The starting design is a 64-residue minibinder modelled against a DOMON domain-containing protein from unclassified Streptomyces. The target chain used here may be only one domain of the full protein.

Target sequence: MAVLLLTVAVVQTGTANASTRAPASFVEMTEKWSGTAVVRLWWNTSNGGIHAEYYDPGNTDHSVWVGIYDATTRQIITQSATYGPGPINTGEVFTAHSIFACGGGGRVPQFCTGNT

Starting design: QRIINKGYFEVPVKSEDEIEEAKKEVAKELGVSVDDYFYVGVHRKDGELWALFIPNNPDLLPAQ

The binder meets the target mainly through an N-terminal loop, its second and third strands, and the loop that follows the third strand. In the N-terminal loop, Tyr8 rests against the target's Trp65, Gly104, Gly105, Val108 and Pro109, and its side chain hydrogen-bonds to the backbone of Gly105, Gly106 and Val108. Nearby, Ile3 touches the target's His62 and Gly106. On the second strand, Phe38, Val40 and His43 face the target's strands around Gln79, Thr82 and Tyr83. On the third, Leu52 and Ile54 lie against Trp65. Beyond it, Pro58 sits among Tyr69, Phe100 and Cys102, and Asp59 forms a salt bridge with the target's Arg74.

Structures and binding effects alike are computed, the latter from a model's scoring of the interface; nothing here is measured. Each variant carries one swap and is compared with the working design, meaning the best design so far. A swap is carried forward only if it is predicted to improve on that design.

### Variant 1: Phe38→His

It seems that Phe38→His, when placed in the working design, is inconsequential for predicted binding, and the starting design stays in place. Position 38 is on the binder's second strand, where Phe38 lies against the target's Ile76 and Gln79. His38 keeps both contacts and adds a hydrogen bond to Gln79. A likely reading is that the polar gain is offset by the loss of apolar surface beside Ile76, so this spot accepts either ring.

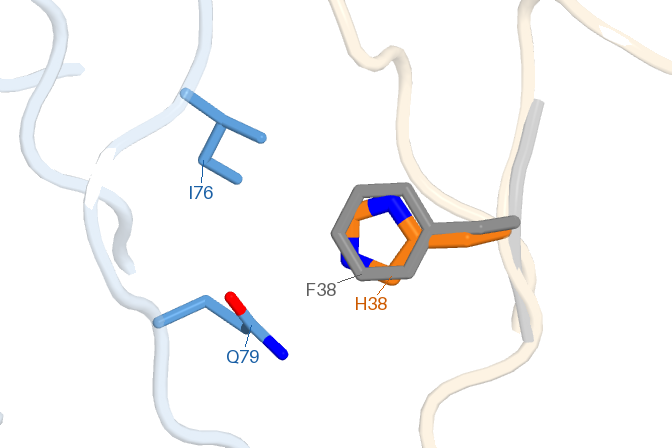
Close-up of Phe38→His with the target's Ile76 and Gln79; the old side chain is gray, the new one orange and the target's residues blue. Only one of the repeated predictions is pictured each time, with dashes for its possible hydrogen bonds; the discussion ignores those that don't recur across predictions.

### Variant 2: Leu52→Phe

Due to Leu52→Phe, the predicted interaction is undermined, and the swap is not kept. Leu52 is on the third strand and rests against the target's Trp65. Phe52 still reaches Trp65 and also touches Ser63, Val64 and Ala81, so the swap adds local contact. The losses are elsewhere: Asn5 gives up its side-chain hydrogen bond to the backbone of Gly106 and its contact with Pro109. The larger ring may be too bulky here, filling space at the expense of the N-terminal loop's fit.

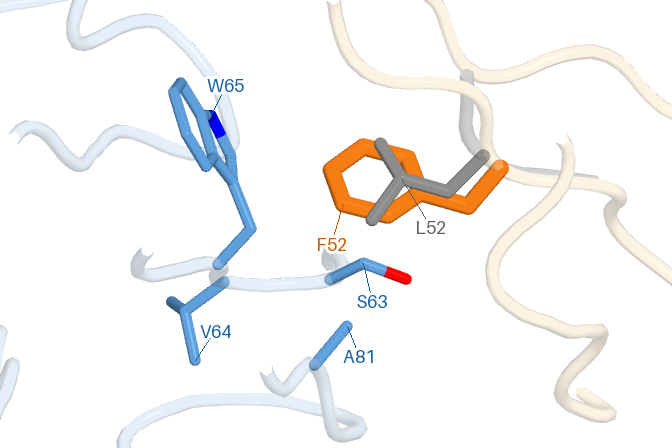
Close-up of Leu52→Phe with the target's Ser63, Val64, Trp65 and Ala81.

### Variant 3: Gly7→Ile

Taken on its own, Gly7→Ile appears to disfavor binding in the model, and the working design is unchanged. Gly7 sits in the N-terminal loop between Lys6 and Tyr8, with only a marginal contact to the target's Gln110. Ile7 makes that contact a firm one. In exchange, Asn5 loses its hydrogen bond to the Gly106 backbone and its contact with Pro109, and Lys6 loses its backbone-to-backbone hydrogen bond with Gln110. A bulky side chain probably disturbs a loop whose neighbors matter more than the contact it gains.

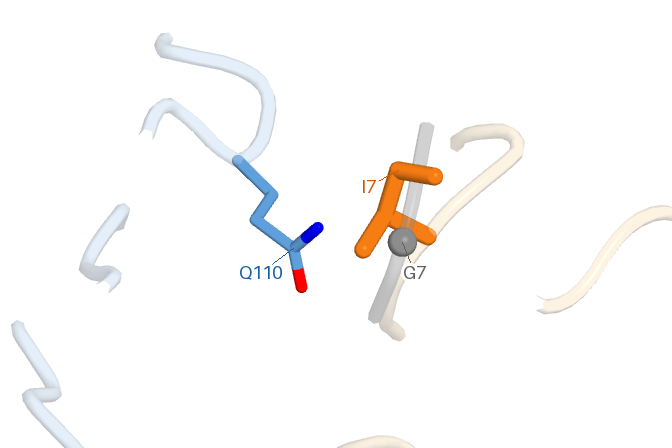
Close-up of Gly7→Ile with the target's Gln110.

### Variant 4: His43→Ile

It seems that His43→Ile, when placed in the working design, is unfavorable to predicted binding, so His43 remains. This second-strand residue hydrogen-bonds through its side chain to the target's Ser63 and to the backbone of Tyr83, and it also lies against Thr82 and Tyr83. Ile43 holds no lasting contact with the target, and Phe38 loses its touch on Ile76. The simplest inference is that an aliphatic side chain cannot replace histidine's hydrogen bonds at this polar edge.

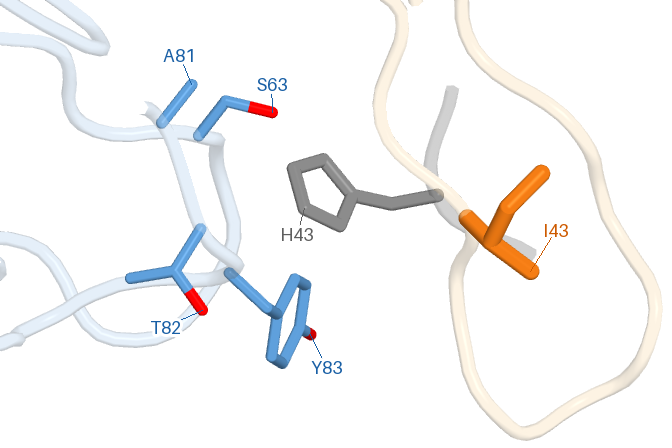
Close-up of His43→Ile with the target's Ser63, Ala81, Thr82 and Tyr83.

### Variant 5: Gly41→Phe

Due to Gly41→Phe, the predicted interaction is reinforced, and Phe41 becomes part of the working design. Gly41 is on the second strand and, having no side chain, makes no lasting contact with the target. Phe41 rests against the target's Ala81 and Thr82. The gain plausibly comes from apolar surface added where the glycine left the target uncovered.

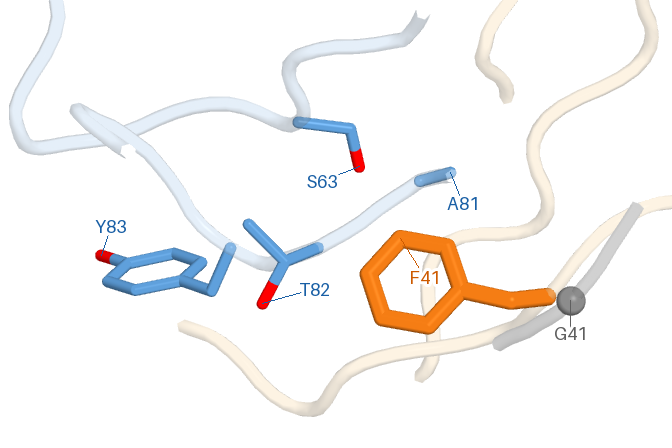
Close-up of Gly41→Phe with the target's Ser63, Ala81, Thr82 and Tyr83.

### Variant 6: Asn56→Thr

Taken on its own, Asn56→Thr appears to disfavor binding in the prediction, and it is dropped. Asn56 lies in the loop after the third strand, where its backbone pairs with the backbone of the target's Ile76. Thr56 keeps that hydrogen bond and even adds side-chain contact with Ile76. The listed contacts therefore do not explain the decline.

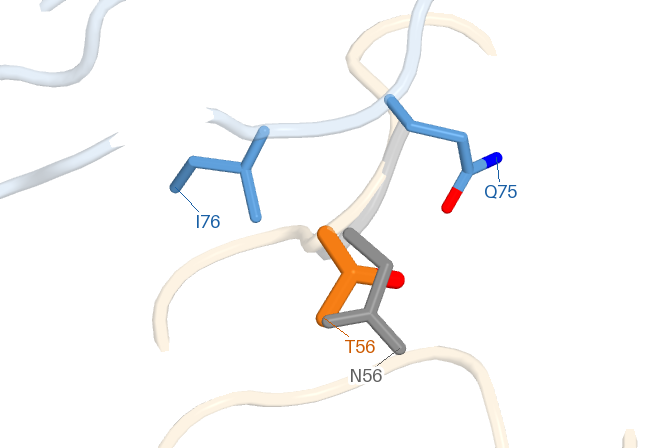
Close-up of Asn56→Thr with the target's Gln75 and Ile76.

### Variant 7: Val40→Ala

It seems that Val40→Ala, when placed in the working design, is unfavorable to predicted binding, and Val40 stays. On the second strand, Val40 makes only slight contact with the target's Gln79 and Ala81, and Ala40 makes none that lasts. Changes elsewhere are mixed. Ile3 loses His62 and Gly106, and Tyr8 moves its contact from Gly104 to Gly106, while Asn57 and Asp59 gain contacts at Arg74. The smaller side chain probably leaves this part of the strand less well filled.

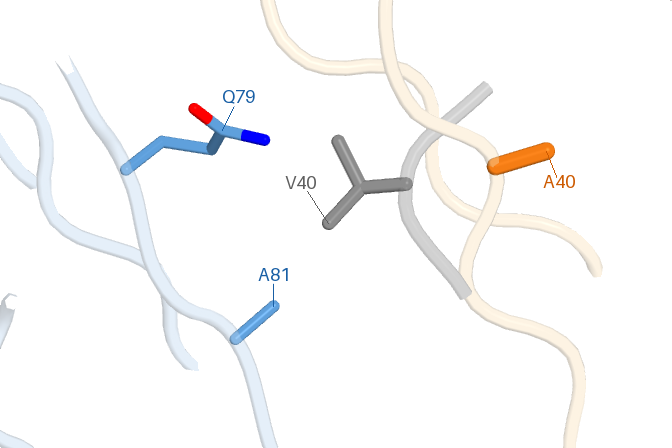
Close-up of Val40→Ala with the target's Gln79 and Ala81.

### Variant 8: Tyr8→Val

Due to Tyr8→Val, the predicted interaction is severely undermined, and the swap is rejected. In the working design, Tyr8 lies against the target's Trp65, Gly104, Gly105, Pro109 and Gln110, and its side chain hydrogen-bonds to the backbone of Gly105, Gly106 and Val108. Val8 retains none of this. Ile3 also loses Gly106, Lys6 its backbone bond with Gln110, and Leu52 its contact with Trp65. Valine offers neither the aromatic ring nor the hydroxyl, which likely accounts for much of the drop.

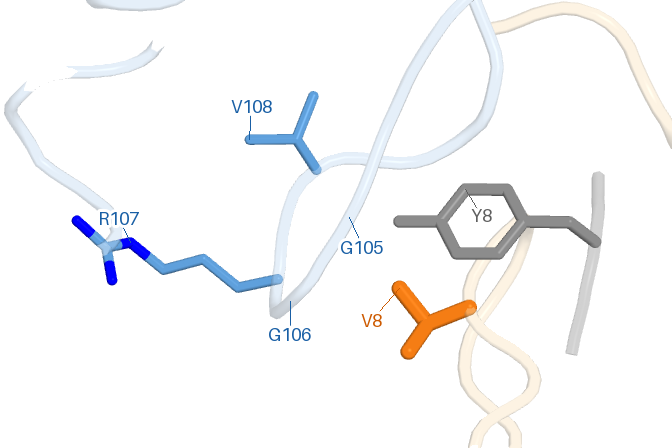
Close-up of Tyr8→Val, the old binder laid onto the new pose, with the target's Gly105, Gly106, Arg107 and Val108.

### Variant 9: Tyr8→Ile

Taken on its own, Tyr8→Ile appears to disfavor binding strongly in the model, so Tyr8 is retained. Ile8 touches the target's Gly106 and Arg107, but the tyrosine's hydrogen bonds and its contact with Trp65 are gone. Ile3 and Lys6 lose contacts as well, while Glu10 and Leu61 pick up new ones that do not make up the difference. Ile8 is larger than Val8 and does reach the target, which suggests that aliphatic bulk cannot stand in for a polar aromatic side chain.

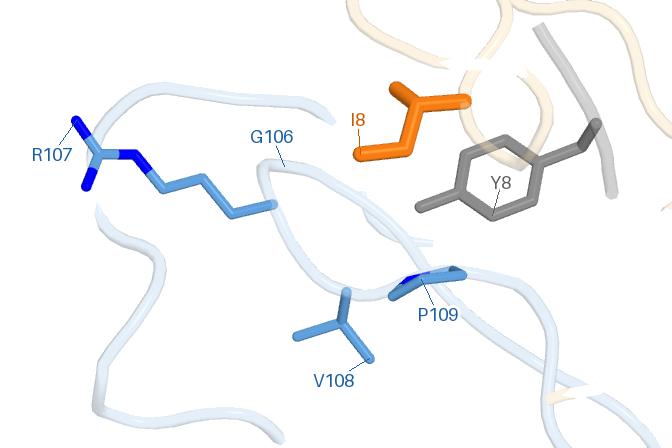
Close-up of Tyr8→Ile, the old binder laid onto the new pose, with the target's Gly106, Arg107, Val108 and Pro109.

### Variant 10: Leu52→Ile

It seems that Leu52→Ile, when placed in the working design, is unfavorable to predicted binding, and Leu52 is kept. Ile52 leaves the target's Trp65 and touches Ser63 instead. Glu10 gains a hydrogen bond to His62 and contact with Ser63, but Ile3 loses Gly106, and Tyr8 loses both Gly104 and its hydrogen bond to the backbone of Gly105. Leucine and isoleucine are equally apolar, so side-chain shape is the likelier issue: the branched isoleucine appears to suit Trp65 less well.

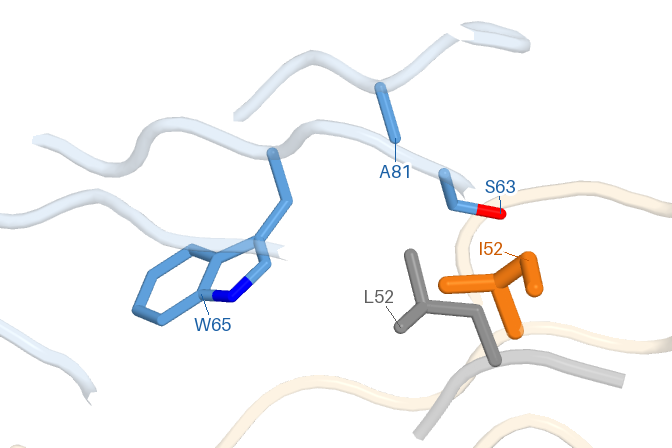
Close-up of Leu52→Ile with the target's Ser63, Trp65 and Ala81.

### Variant 11: Ile3→Thr

Due to Ile3→Thr, the predicted interaction is undermined, and the working design is unaltered. Ile3, near the start of the N-terminal loop, touches the target's His62 and Gly106; Thr3 holds neither. Lys6 loses its backbone bond with Gln110, and Tyr8 gives up Trp65 and Gly104 while gaining Gly106. Glu10 and Asp59 gain contacts with Ser63 and Arg74. Threonine is smaller and more polar, and probably anchors this end of the loop less well.

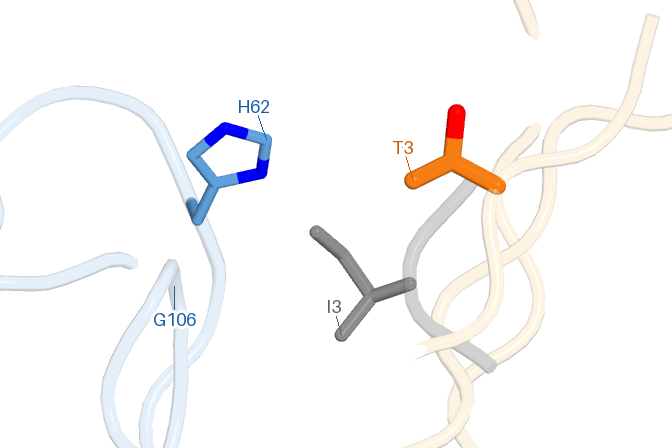
Close-up of Ile3→Thr with the target's His62 and Gly106.

### Variant 12: Asn56→Asp

Taken on its own, Asn56→Asp appears to disfavor binding by a wide margin in the prediction, and Asn56 stays. As with threonine, the backbone bond to the target's Ile76 survives and side-chain contact with Ile76 appears. Glu10 and Tyr39 gain contacts too, so the contact list again fails to explain the result. A negative charge beside apolar Ile76 may add to the cost, but uncharged Thr56 is also predicted to be worse, so charge cannot be the whole story.

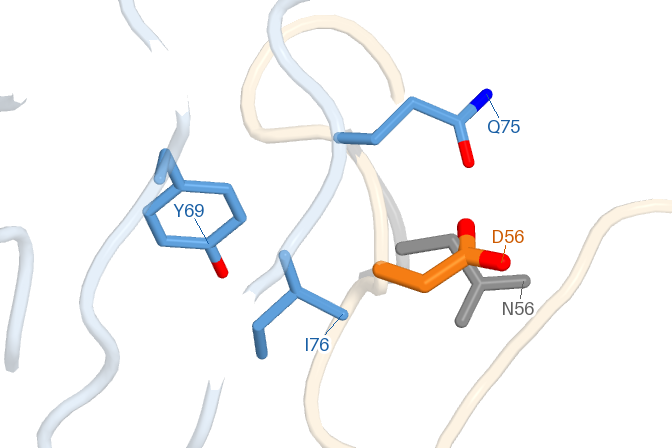
Close-up of Asn56→Asp with the target's Tyr69, Gln75 and Ile76.

### Variant 13: His43→Phe

It seems that His43→Phe, when placed in the working design, is inconsequential for predicted binding, and His43 is retained. Phe43 loses the side-chain hydrogen bond to the target's Ser63 but lies against His62, Ser63 and Tyr83. Glu10 gains contacts with His62 and Phe41 one with Tyr83, while Lys45 loses its hydrogen bond to the backbone of Asp61. Unlike Ile43, the aromatic ring keeps hold of the target, which may compensate for the lost polar bond.

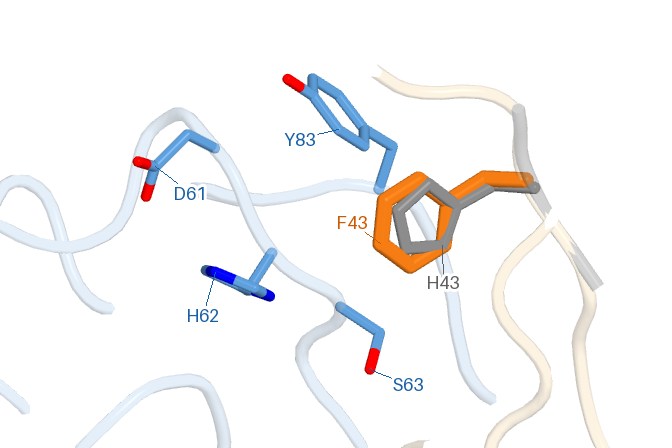
Close-up of His43→Phe with the target's Asp61, His62, Ser63 and Tyr83.

### Variant 14: Lys45→Ala

Due to Lys45→Ala, the predicted interaction is reinforced, and Ala45 joins Phe41 in the working design. Lys45 is in the loop after the second strand, where its side chain hydrogen-bonds to the backbone of the target's Asp61. Ala45 gives that up and sits against Tyr83. Val42 now touches Ser63 and Tyr83, and Lys6 gains a hydrogen bond to the Gly106 backbone, while Ile3 loses its contacts and Glu10 loses one bond to Ser63. A small apolar residue may simply allow a closer approach to Tyr83 than a long, charged one.

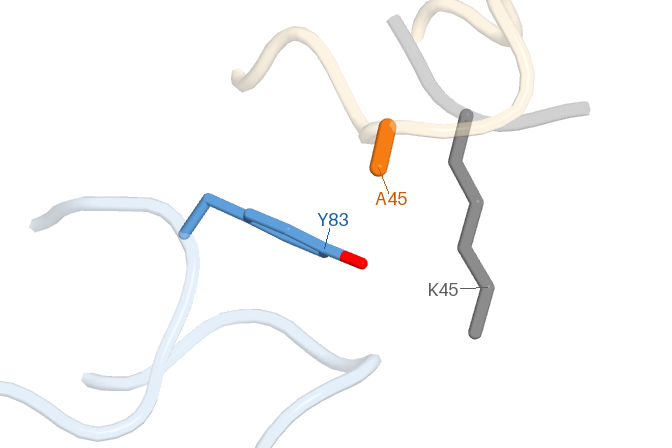
Close-up of Lys45→Ala, the old binder laid onto the new pose, with the target's Tyr83.

### Variant 15: Leu52→Ile, with Phe41 and Ala45 present

Taken on its own, Leu52→Ile appears to disfavor binding strongly in the model, and Leu52 stays once more. Ile52 again trades the target's Trp65 for Ser63. Val40 and Val42 gain Ala81, but Lys6 loses its hydrogen bond to the Gly106 backbone, and Tyr8 loses Gly104 and its bond to the Gly105 backbone. The same shape mismatch at Trp65 is the likeliest reading, and its predicted cost is larger in this background.

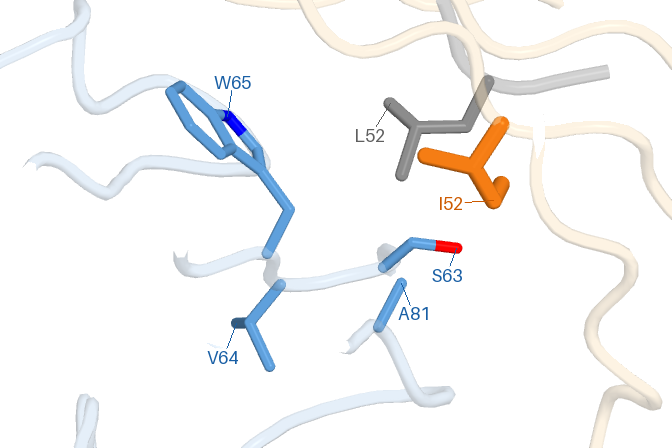
Close-up of Leu52→Ile with the target's Ser63, Val64, Trp65 and Ala81.

### Variant 16: Val40→Phe

It seems that Val40→Phe, when placed in the working design, is inconsequential for predicted binding, so Val40 is kept. Val40 only grazes the target's Ala81, whereas Phe40 lies against Gln79, Ser80 and Ala81. The extra contact brings no predicted benefit, perhaps because the larger ring costs as much in fit as it gains in surface.

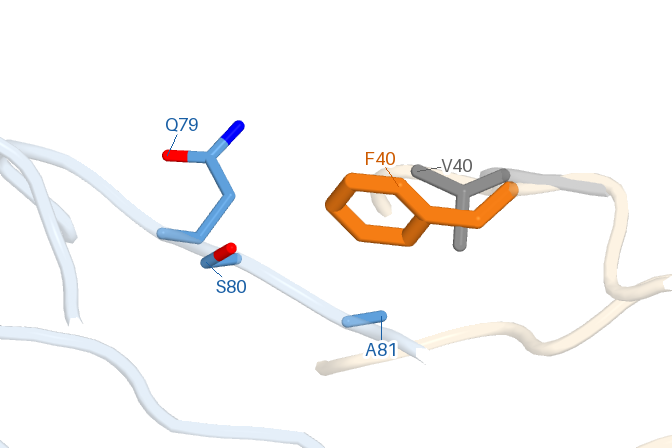
Close-up of Val40→Phe with the target's Gln79, Ser80 and Ala81.

### The final design and what this target wants

The best design overall carries Gly41→Phe/Lys45→Ala, and its predicted binding is far better than that of the starting design.

Final design: QRIINKGYFEVPVKSEDEIEEAKKEVAKELGVSVDDYFYVFVHRADGELWALFIPNNPDLLPAQ

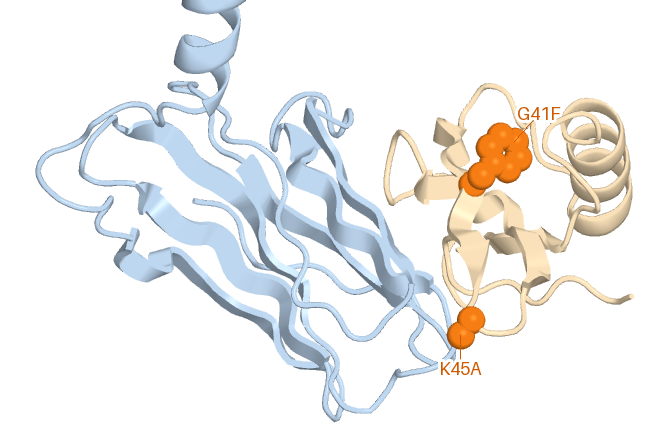
The whole final complex, with the target pale blue, the binder pale orange and the side chains that differ from the starting design shown as orange spheres.

The predictions favor a tyrosine at position 8 above all. Its ring lies against the target's Trp65 and the Gly104–Gly105 stretch while its side chain hydrogen-bonds to nearby backbone, and neither valine nor isoleucine comes close to replacing it. The loop around it favors glycine at position 7, since added bulk there coincides with lost contacts at Asn5 and Lys6. Ile3 is preferred to threonine, but that comparison predates Lys45→Ala, after which Ile3 no longer touches the target, so its present importance is uncertain.

Facing Trp65, position 52 favors leucine: phenylalanine is predicted to be worse, and isoleucine is worse in both backgrounds tried. Asn56 is best left alone, with aspartate the poorer of its two replacements, although the contacts do not show why.

The second strand is more forgiving. Position 38 accepts phenylalanine or histidine. Position 40 accepts valine or phenylalanine, but alanine seems too small. Position 43 accepts histidine or phenylalanine but not isoleucine; those tests also predate Lys45→Ala, and His43 is not among the contacts of the final model.

The two gains come from an aromatic side chain in place of Gly41 and a small apolar one in place of Lys45, next to Tyr83. Phe41 is likewise missing from the final model's contacts, so how it helps there remains open. Pro58, against Tyr69, Arg74, Phe100 and Cys102, and Asp59, in its salt bridge with Arg74, persist from start to finish. Neither is tested by a swap, so keeping them is a reasonable precaution rather than a demonstrated need.

In short, the predictions favor a polar aromatic anchor at Tyr8, a well-shaped leucine on Trp65 and modest apolar cover near Tyr83. They advise against aliphatic replacements for Tyr8, bulk at Gly7, and the assumption that more contact always means better binding.